# A nanobody against the DNA polymerase III beta subunit

The surface this nanobody covers on the Gorganvirus DNA polymerase III beta subunit is built from helices, strands and loops. Aromatic and aliphatic side chains form a pocket in the middle, with arginines and aspartates around it.

Target sequence: MIKIDADILKAAMLYKSKKDIRYYFEGLYIDHDTIVATNDHICFKAPIESDEQRIIKFQGKLPTSFKECVITGDIAEFTDDNLNVVVKLGVETIDARYPNYNRLYHDDIGEVSEIGFRGDYLQILGKTAKLLDDRQRCKFTFKNAIDGVKIKIGVAEIILMPVRL

Starting nanobody: EVQLQASGGGFVQPGGSLRLSCAASGANLSDYTQGWFRQAPGKEREFVSAIDGGDNGNHYYADSVKGRFTISRDNSKNTVYLQMNSLRAEDTATYYCAWSPFFSLSEDWVYWGQGTQVTVSS

Predicted complex (target, then binder):
């Protein structure tokens, strides 16, 4: 059984690929108590309630309003504030090995005078902050201008690759 | 400071084999994705193979080398390898190793070694 808060699920969906030859990036990775999504330029992770390990893909559009997603086997149930199921979706499991995303997350801190980012990824961070933080804060931790930048937004941790200027 | 040194190139007849090495200093292999690229005279540099960081990382190959080339690494020696079998004339190129902080098919290859020449000729 997998239980995912609505805001966490909506945020994670922003980070997966829409169409990719690496079909596993089109899904969400459930890694025990962690949900992960990446498109090979930005990586999102956040805590969830689960002891499962699988790559999932929803068969249909998520509802615009729900409180929690509960996945049992290949069925996702979306509930409201009163625990009423408002939508059910099928869930596909992608049979693949997800990349070792944990190595991206470091605690190193260094000085950076100048760094570049793609603007469309900054927009995704703004959308994430709207969902996961009451003051829409993004905490950036820089190692250097080359390696991935760590961003904390509420309970979520994101790694974003800078671009060359 | 990451520094990469590619070696192991040379002359070989068609159908022969070579093993390239890329020794690194200044960072651990496990923290990065490692890749091999090649460039023939008058052509653009092209992707050959990559291996993702960490234990049991995914392996990737360009279609032109699948089944003939094998990427591997030894974290204790901080060295990545490219075993090249069944070599063809079109494999003639300067081979470069590179590292990425992200995954193997990103275009964010930021650390580059000097090249090693591979020449396949009868």
């Amino acid at each position: 059984m997998i239980k995912i808060d609505a805001d966490i699920l909506k945020a994670a969906m922003l980070y997966k690929s829409k169409k990719d030859i690496r079909y596993y990036f089109e899904g969400l990775y459930i890694d025990h108590d962690t949900i992960v999504a990446t498109n090979d330029h930005i990586c999102f992770k956040a805590p969830i309630e689960s002891d499962e390990q699988r790559i999932i893909k929803f068969q249909g559009k998520l509802p615009t309003s729900f409180k929690e997603c509960v996945i049992t086997g290949d069925i996702a149930e979306f509930t409201d504030d009163n625990l009423n199921v408002v939508v059910k979706l099928g869930v596909e499991t992608i049979d693949a090995r997800y990349p070792n995303y944990n190595r991206l997350y470091h605690d190193d801190i260094g000085e950076v005078s100048e760094i570049g980012f793609r603007g469309d990824y900054l927009q995704i961070l703004g959308k994430t902050a709207k969902l996961l933080d009451d003051r829409q804060r993004c905490k950036f931790t820089f190692k250097n201008a080359i390696d991935g930048v760590k961003i904390k937004i509420g309970v979520a941790e994101i790694i974003l690759m800078p671009v060359r200027l | 400071e990451v520094q990469l040194q590619a070696s192991g190139g040379g002359f070989v007849q068609p159908g022969g084999s070579l093993r390239l090495s890329c020794a690194a200093s200044g960072a651990n292999l496990s923290d990065y994705t490692q890749g091999w690229f090649r460039q023939a005279p008058g052509k653009e540099r092209e992707f050959v193979s990559a291996i993702d960081g960490g234990d049991n990382g995914n392996h990737y190959y360009a279609d032109s080398v699948k089944g003939r080339f094998t990427i591997s690494r030894d974290n204790s020696k901080n060295t990545v390898y490219l075993q090249m079998n069944s070599l063809r004339a079109e494999d003639t190129a300067t081979y470069y190793c590179a590292w990425s902080p992200f995954f193997s098919l990103s275009e964010d290859w930021v650390y580059w070694g000097q090249g090693t020449q591979v020449t396949v000729s009868s």

Numbering runs sequentially along each chain, without an antibody scheme. All structures and outcomes here are computed, and none has been confirmed by experiment. Each variant is compared with the parent, the best design up to that point.

## CDR3 and the central pocket

The first variant is p.Ser30Asp/p.Phe102His. Binder Ser30 grazes target Arg103, while Phe102 nestles against the target's Asp40, His41, Ile42, Cys43, Leu104, Ile159 and Met161. The variant is predicted to bind worse. It has no reliable pose, but a polar histidine may suit this largely greasy pocket poorly.

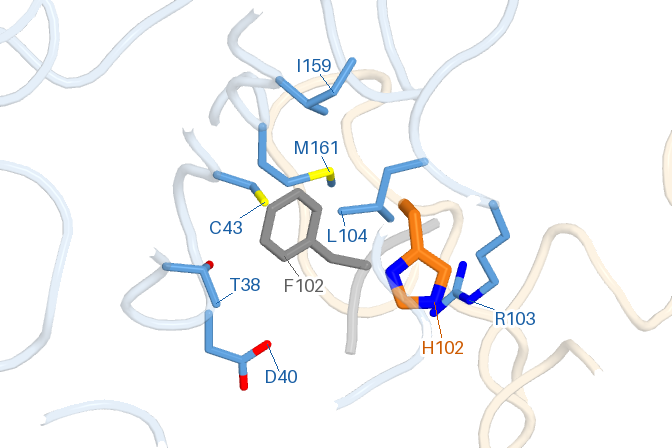
The p.Phe102His site near target Cys43, Leu104 and Met161, with the old side chain gray, the new one orange and target residues blue. Throughout, dashed lines are the polar contacts of just the one model drawn; a bond that most other predictions lack is treated as absent in the text.

Next comes p.Ser30Asn/p.Pro101Ser. Beside Ser30's light contact, binder Pro101 rests on target Asp147 and Met161, and its backbone hydrogen-bonds to target Arg103. The computed outcome is a decline. The binder's placement is uncertain, so neither substitution can be singled out.

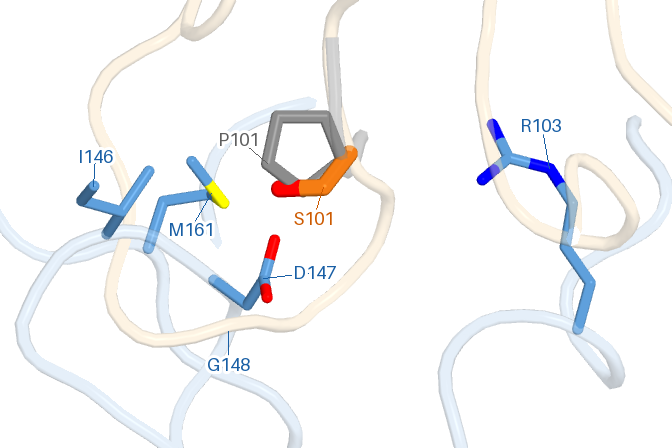
The p.Pro101Ser site with target Arg103, Asp147 and Met161.

In p.Gly57Asn/p.Pro101Ser/p.Ser106Tyr, the same proline changes along with Gly57 and Ser106, whose backbones hydrogen-bond to target Arg97 and Asp40 respectively. Affinity is expected to be far lower. No dependable pose emerges to explain why.

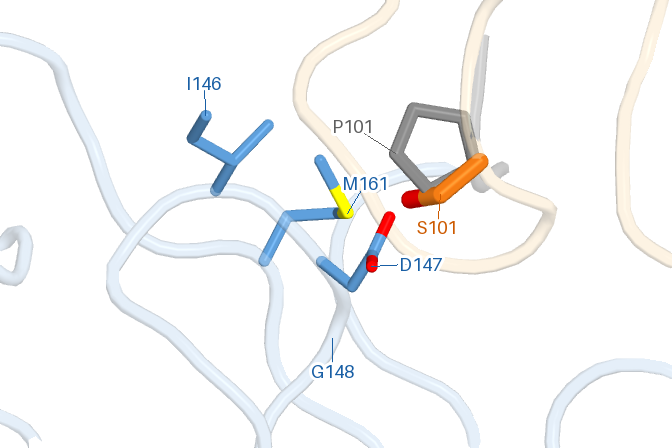
The p.Pro101Ser site with target Ile146, Asp147 and Met161.

The pair p.Ser100Leu/p.Phe102Leu replaces a serine that brushes target Arg103 and the phenylalanine in the pocket. In the model, this binder plausibly binds worse. Its pose is unresolved. Leucine is hydrophobic but may fill the space less well than a flat ring, and the change at 100 could also contribute.

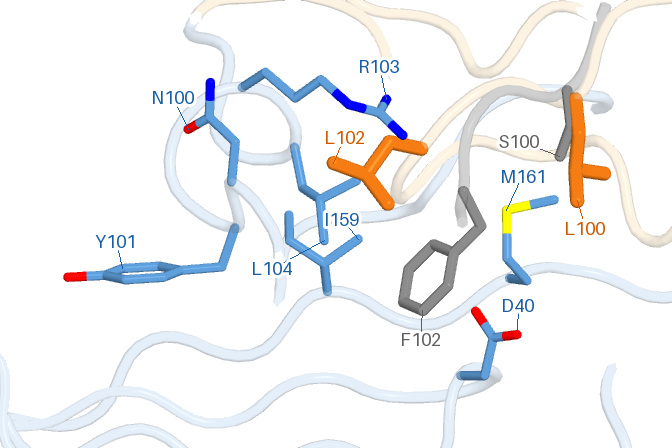
The p.Ser100Leu/p.Phe102Leu sites with target Arg103, Leu104 and Met161.

## Around the target's Arg97 and Arg103

With p.Tyr32Gln/p.Thr33Asn/p.Asn56Gln, the changes fall in CDR1 and CDR2. Tyr32 hydrogen-bonds to target Asp147, Thr33 to target Arg103, and the Asn56 backbone to target Arg97. The prediction is a decline, with no trustworthy pose. The replacements are all polar, but their different reach may misplace their bonding groups.

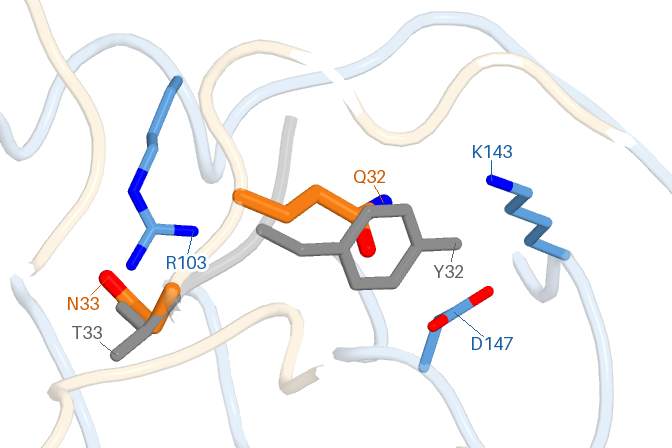
The p.Tyr32Gln/p.Thr33Asn sites with target Arg103 and Asp147.

The variant p.Phe102Ile/p.Phe103Ile/p.Asp108Arg alters the pocket residue and its neighbor Phe103, which lies against the target's Phe25, Thr38, Asp40, Pro99, Tyr101 and Leu104. Binder Asp108 touches target Met161. Predicted affinity is far lower, and the model cannot settle on a placement. Smaller, branched isoleucines probably cover less hydrophobic surface, though the charge reversal may matter too.

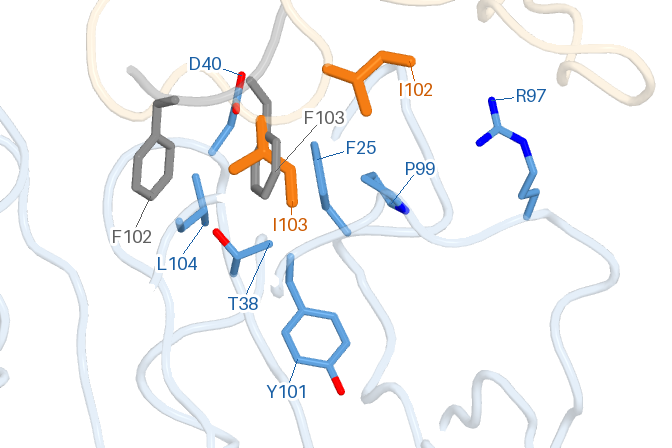
The p.Phe102Ile/p.Phe103Ile sites with target Phe25, Pro99 and Leu104.

Back in CDR1, p.Asp31Glu/p.Tyr32Ser changes an aspartate whose backbone bonds to target Arg103 and the tyrosine that reaches target Asp147. This binder is modelled as binding worse. The pose is uncertain, though serine may be too short to stand in for tyrosine.

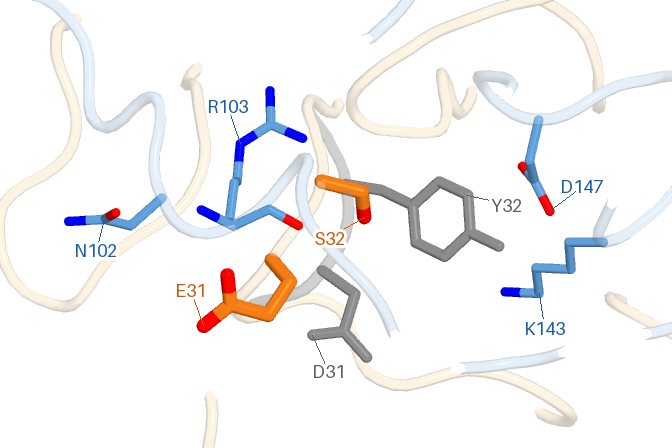
The p.Asp31Glu/p.Tyr32Ser sites with target Arg103 and Asp147.

Both asparagines in p.Asn56Leu/p.Asn58Asp hydrogen-bond to target Arg97: Asn56 through its own backbone, Asn58 to the arginine's backbone and side chain. The computed result is a steep decline, without a credible pose. Aspartate might seem a natural partner for arginine, but it gives up the amide that can donate a bond to a backbone carbonyl, which may be part of the cost.

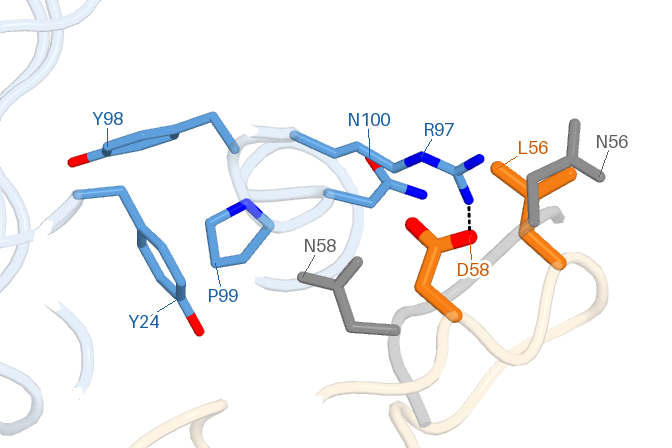
The p.Asn56Leu/p.Asn58Asp sites with target Tyr24, Arg97 and Pro99.

## The flanks of CDR3

In p.Ser30Asn/p.Trp109Tyr, the old residues only skim the target, Ser30 at Arg103 and Trp109 at Arg164. Affinity is expected to be higher, and this becomes the parent.

The new side chains remain just as peripheral. Binder Phe103, however, trades its contacts with target Asp40 for a backbone bond to target Arg22 and packing against target Asn100 and Arg103, while Ser106 loses its bond to target Asp40. The gain may be indirect, through a resettled CDR3. Since Asn30 also appeared in a losing variant, it is no guarantee of improvement.

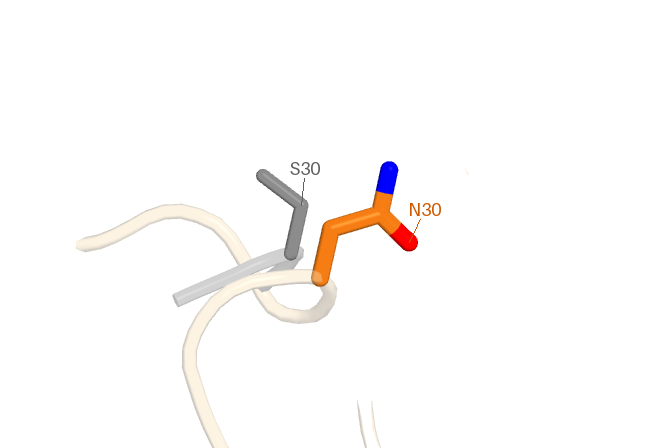
The p.Ser30Asn site, with no target residue close enough to draw.

Next is p.Ser104Thr/p.Ser106Tyr/p.Val110Gly. Ser104 grazes target Asp40, Ser106 now has no lasting contact, and Val110 leans on target Ile146. The model has this variant binding better, and all three substitutions carry forward.

Thr104 brushes target Asp40 and Met161, Tyr106 meets target Ile21, and the Gly110 backbone bonds to target Arg164. Binder Asp108 forms a salt bridge with that arginine, and Tyr111 engages target Ile146 and Asn144, although Asn58, Pro101 and Phe103 each give up some contact. Removing the valine may let this end of the loop lie closer. Tyr106 was in an earlier losing combination, so its value is unclear.

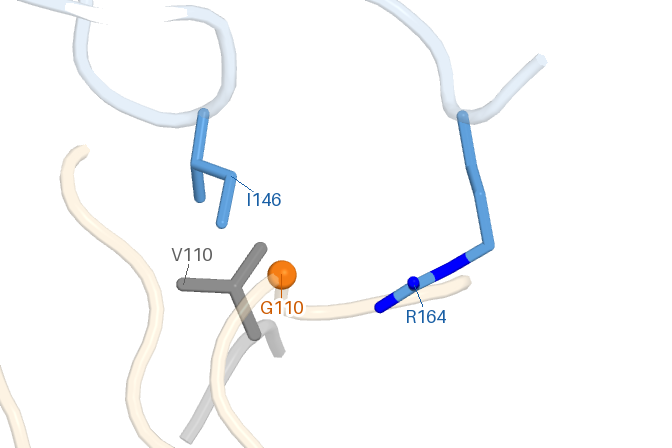
The p.Val110Gly site with target Ile146 and Arg164.

## The tip of CDR3

The pair p.Phe102Arg/p.Phe103Ile replaces the ring in the pocket and the ring lying against target Phe25, Pro99 and Tyr101. The predicted outcome is a large decline. No convincing pose is found, but burying a charge while shrinking its hydrophobic neighbor would probably be costly.

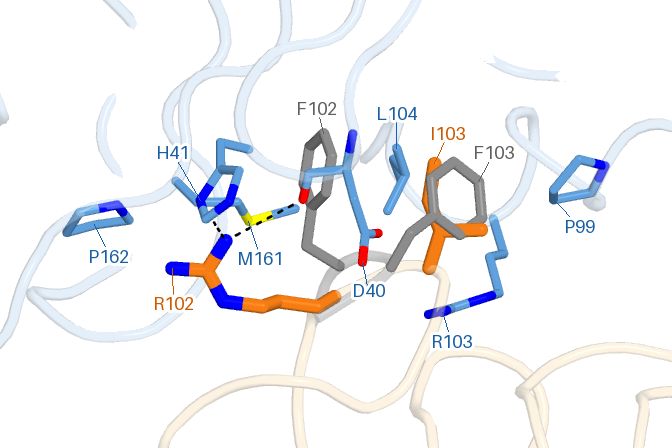
The p.Phe102Arg/p.Phe103Ile sites with target Pro99, Leu104 and Met161.

In the current parent, p.Gly57Asn/p.Pro101Ser replaces a glycine with no persistent contact and a proline resting on target Asp147 and Met161. Computed affinity is higher, making this the new parent.

Asn57 stays clear of the target, while Ser101 hydrogen-bonds to target Asp147 and, through its backbone, to target Arg103. Binder Asp52 gains a salt bridge to target Arg22, Asn56 meets target Pro99, and Tyr60 takes over from Tyr106 at target Ile21. The bonds from Thr33 to target Arg103 and Tyr60 to target Tyr24 disappear. A hydroxyl suits the nearby aspartate, yet both substitutions fared badly on the starting design, so any benefit seems to depend on the surrounding sequence.

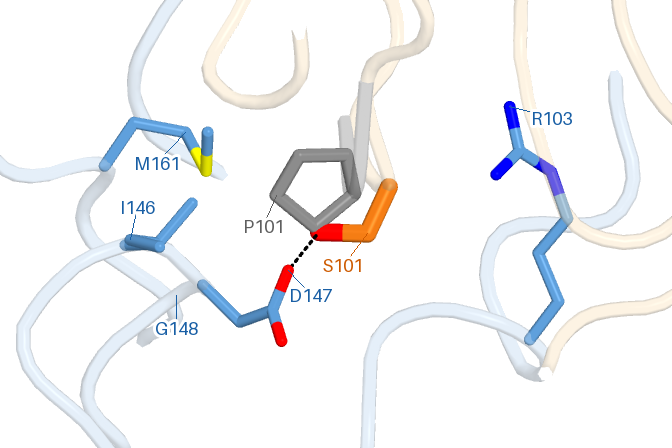
The p.Pro101Ser site with target Arg103, Asp147 and Met161.

Then p.Ser101Lys/p.Phe102Trp enlarges both the serine bonded to target Asp147 and the pocket phenylalanine. The binder is predicted to bind far worse. Trp102 touches the same target residues as before, but Lys101 makes no bond to target Asp147 despite its opposite charge. Binder Asp31, Asp52 and Asn56 lose contacts, while Thr33 and Phe103 gain some. The extra bulk may shift the binder's seating.

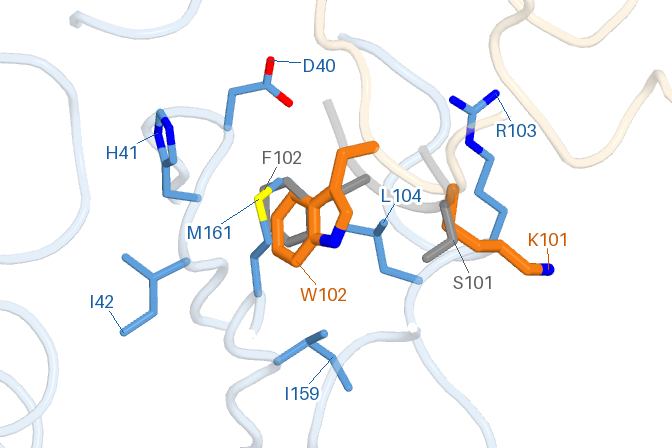
The p.Ser101Lys/p.Phe102Trp sites with target His41, Arg103 and Met161.

In p.Phe103Tyr/p.Leu105His, both old residues meet target Arg22, Phe103 through its backbone and Leu105 by packing. The modelled outcome is a decline. Tyr103 bonds to the backbone of target Asn100 but leaves target Thr38 and Tyr101, and His105 engages target Asp40. Both lose target Arg22, as does binder Asp52, which pairs with target Arg103 instead. The new polar bonds apparently do not repay the lost contacts.

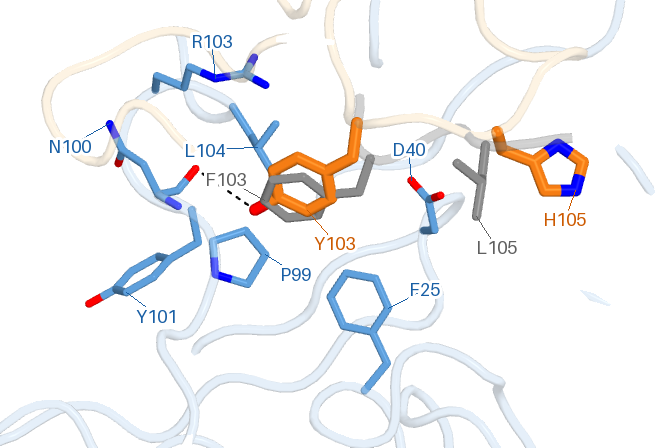
The p.Phe103Tyr/p.Leu105His sites with target Phe25, Asp40 and Asn100.

## The acidic rim

For p.Gln34Ser/p.Tyr106Glu, Gln34 has no regular target partner and Tyr106 just brushes target Ile21. Affinity is expected to be lower. Ser34 makes no steady contact either, while Glu106 sits close to target Asp40, where like charges probably repel. The salt bridge from binder Asp52 to target Arg22 also goes, though Thr33 and Tyr60 recover their earlier bonds.

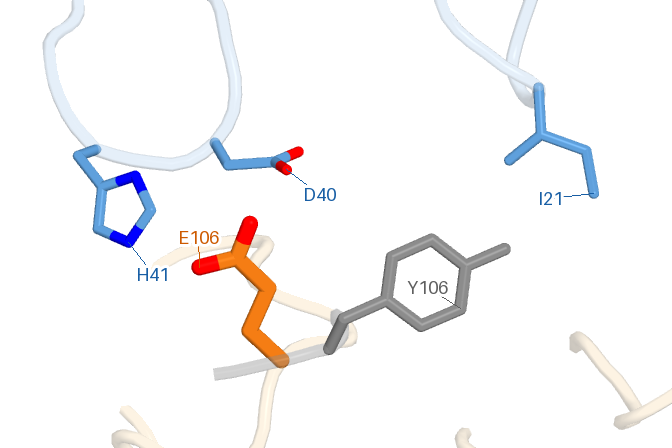
The p.Tyr106Glu site with target Ile21, Asp40 and His41.

In p.Asp55Glu/p.Tyr111Gly, Asp55 holds target Arg97 by a salt bridge and a backbone bond, while Tyr111 lies on target Ile146 and Asp147 and hydrogen-bonds to the latter. The prediction is far worse binding, with no reliable pose. Glycine cannot replace the ring or its hydroxyl, and the longer glutamate may fit less well too.

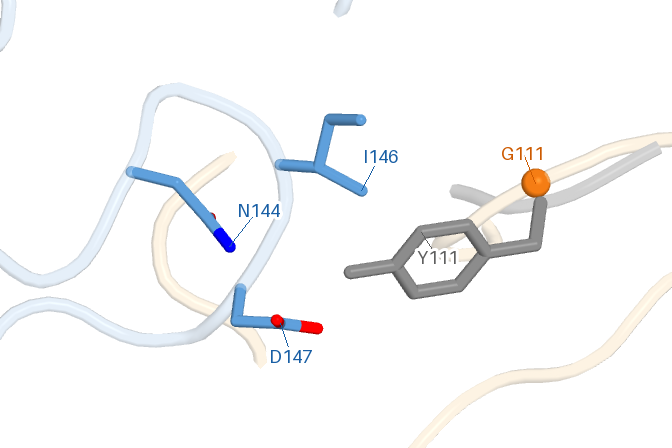
The p.Asp55Glu/p.Tyr111Gly variant at position 111, with target Asn144, Ile146 and Asp147.

## What this surface asks of a binder

The best design carries p.Ser30Asn/p.Gly57Asn/p.Pro101Ser/p.Ser104Thr/p.Ser106Tyr/p.Trp109Tyr/p.Val110Gly. It is predicted to bind far better than the start, with moderate confidence in its interface.

Final sequence: EVQLQASGGGFVQPGGSLRLSCAASGANLNDYTQGWFRQAPGKEREFVSAIDGGDNNNHYYADSVKGRFTISRDNSKNTVYLQMNSLRAEDTATYYCAWSSFFTLYEDYGYWGQGTQVTVSS

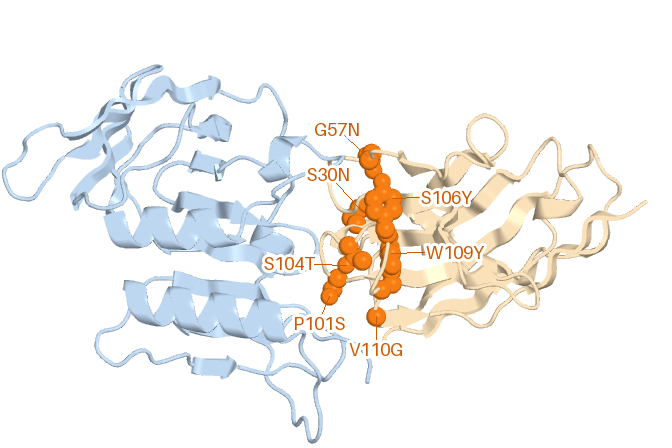
The whole final complex, target pale blue and binder pale orange, with side chains that differ from the start as orange spheres.

The predictions favor phenylalanine at binder positions 102 and 103, one against target Cys43, Ile159 and Met161, the other against target Phe25, Pro99 and Tyr101. Every variant replacing either fares worse, although each carries more than one substitution.

Around that core, they favor aspartates at 52 and 55 for target Arg22 and Arg97, and hydrophobic contact from Tyr60 and Leu105 near target Arg22. In this sequence, a small hydroxyl at 101 suits target Asp147, glycine at 110 offers its backbone to target Arg164, and tyrosine at 111 covers target Ile146 while bonding to Asp147.

They argue against smaller, bulkier or more polar residues at the paired phenylalanines, lysine at 101, an acid at 106 beside target Asp40, and stripping the ring from 111. Combinations that disturb the CDR1 and CDR2 hydrogen bonds to the target's arginines are also best avoided.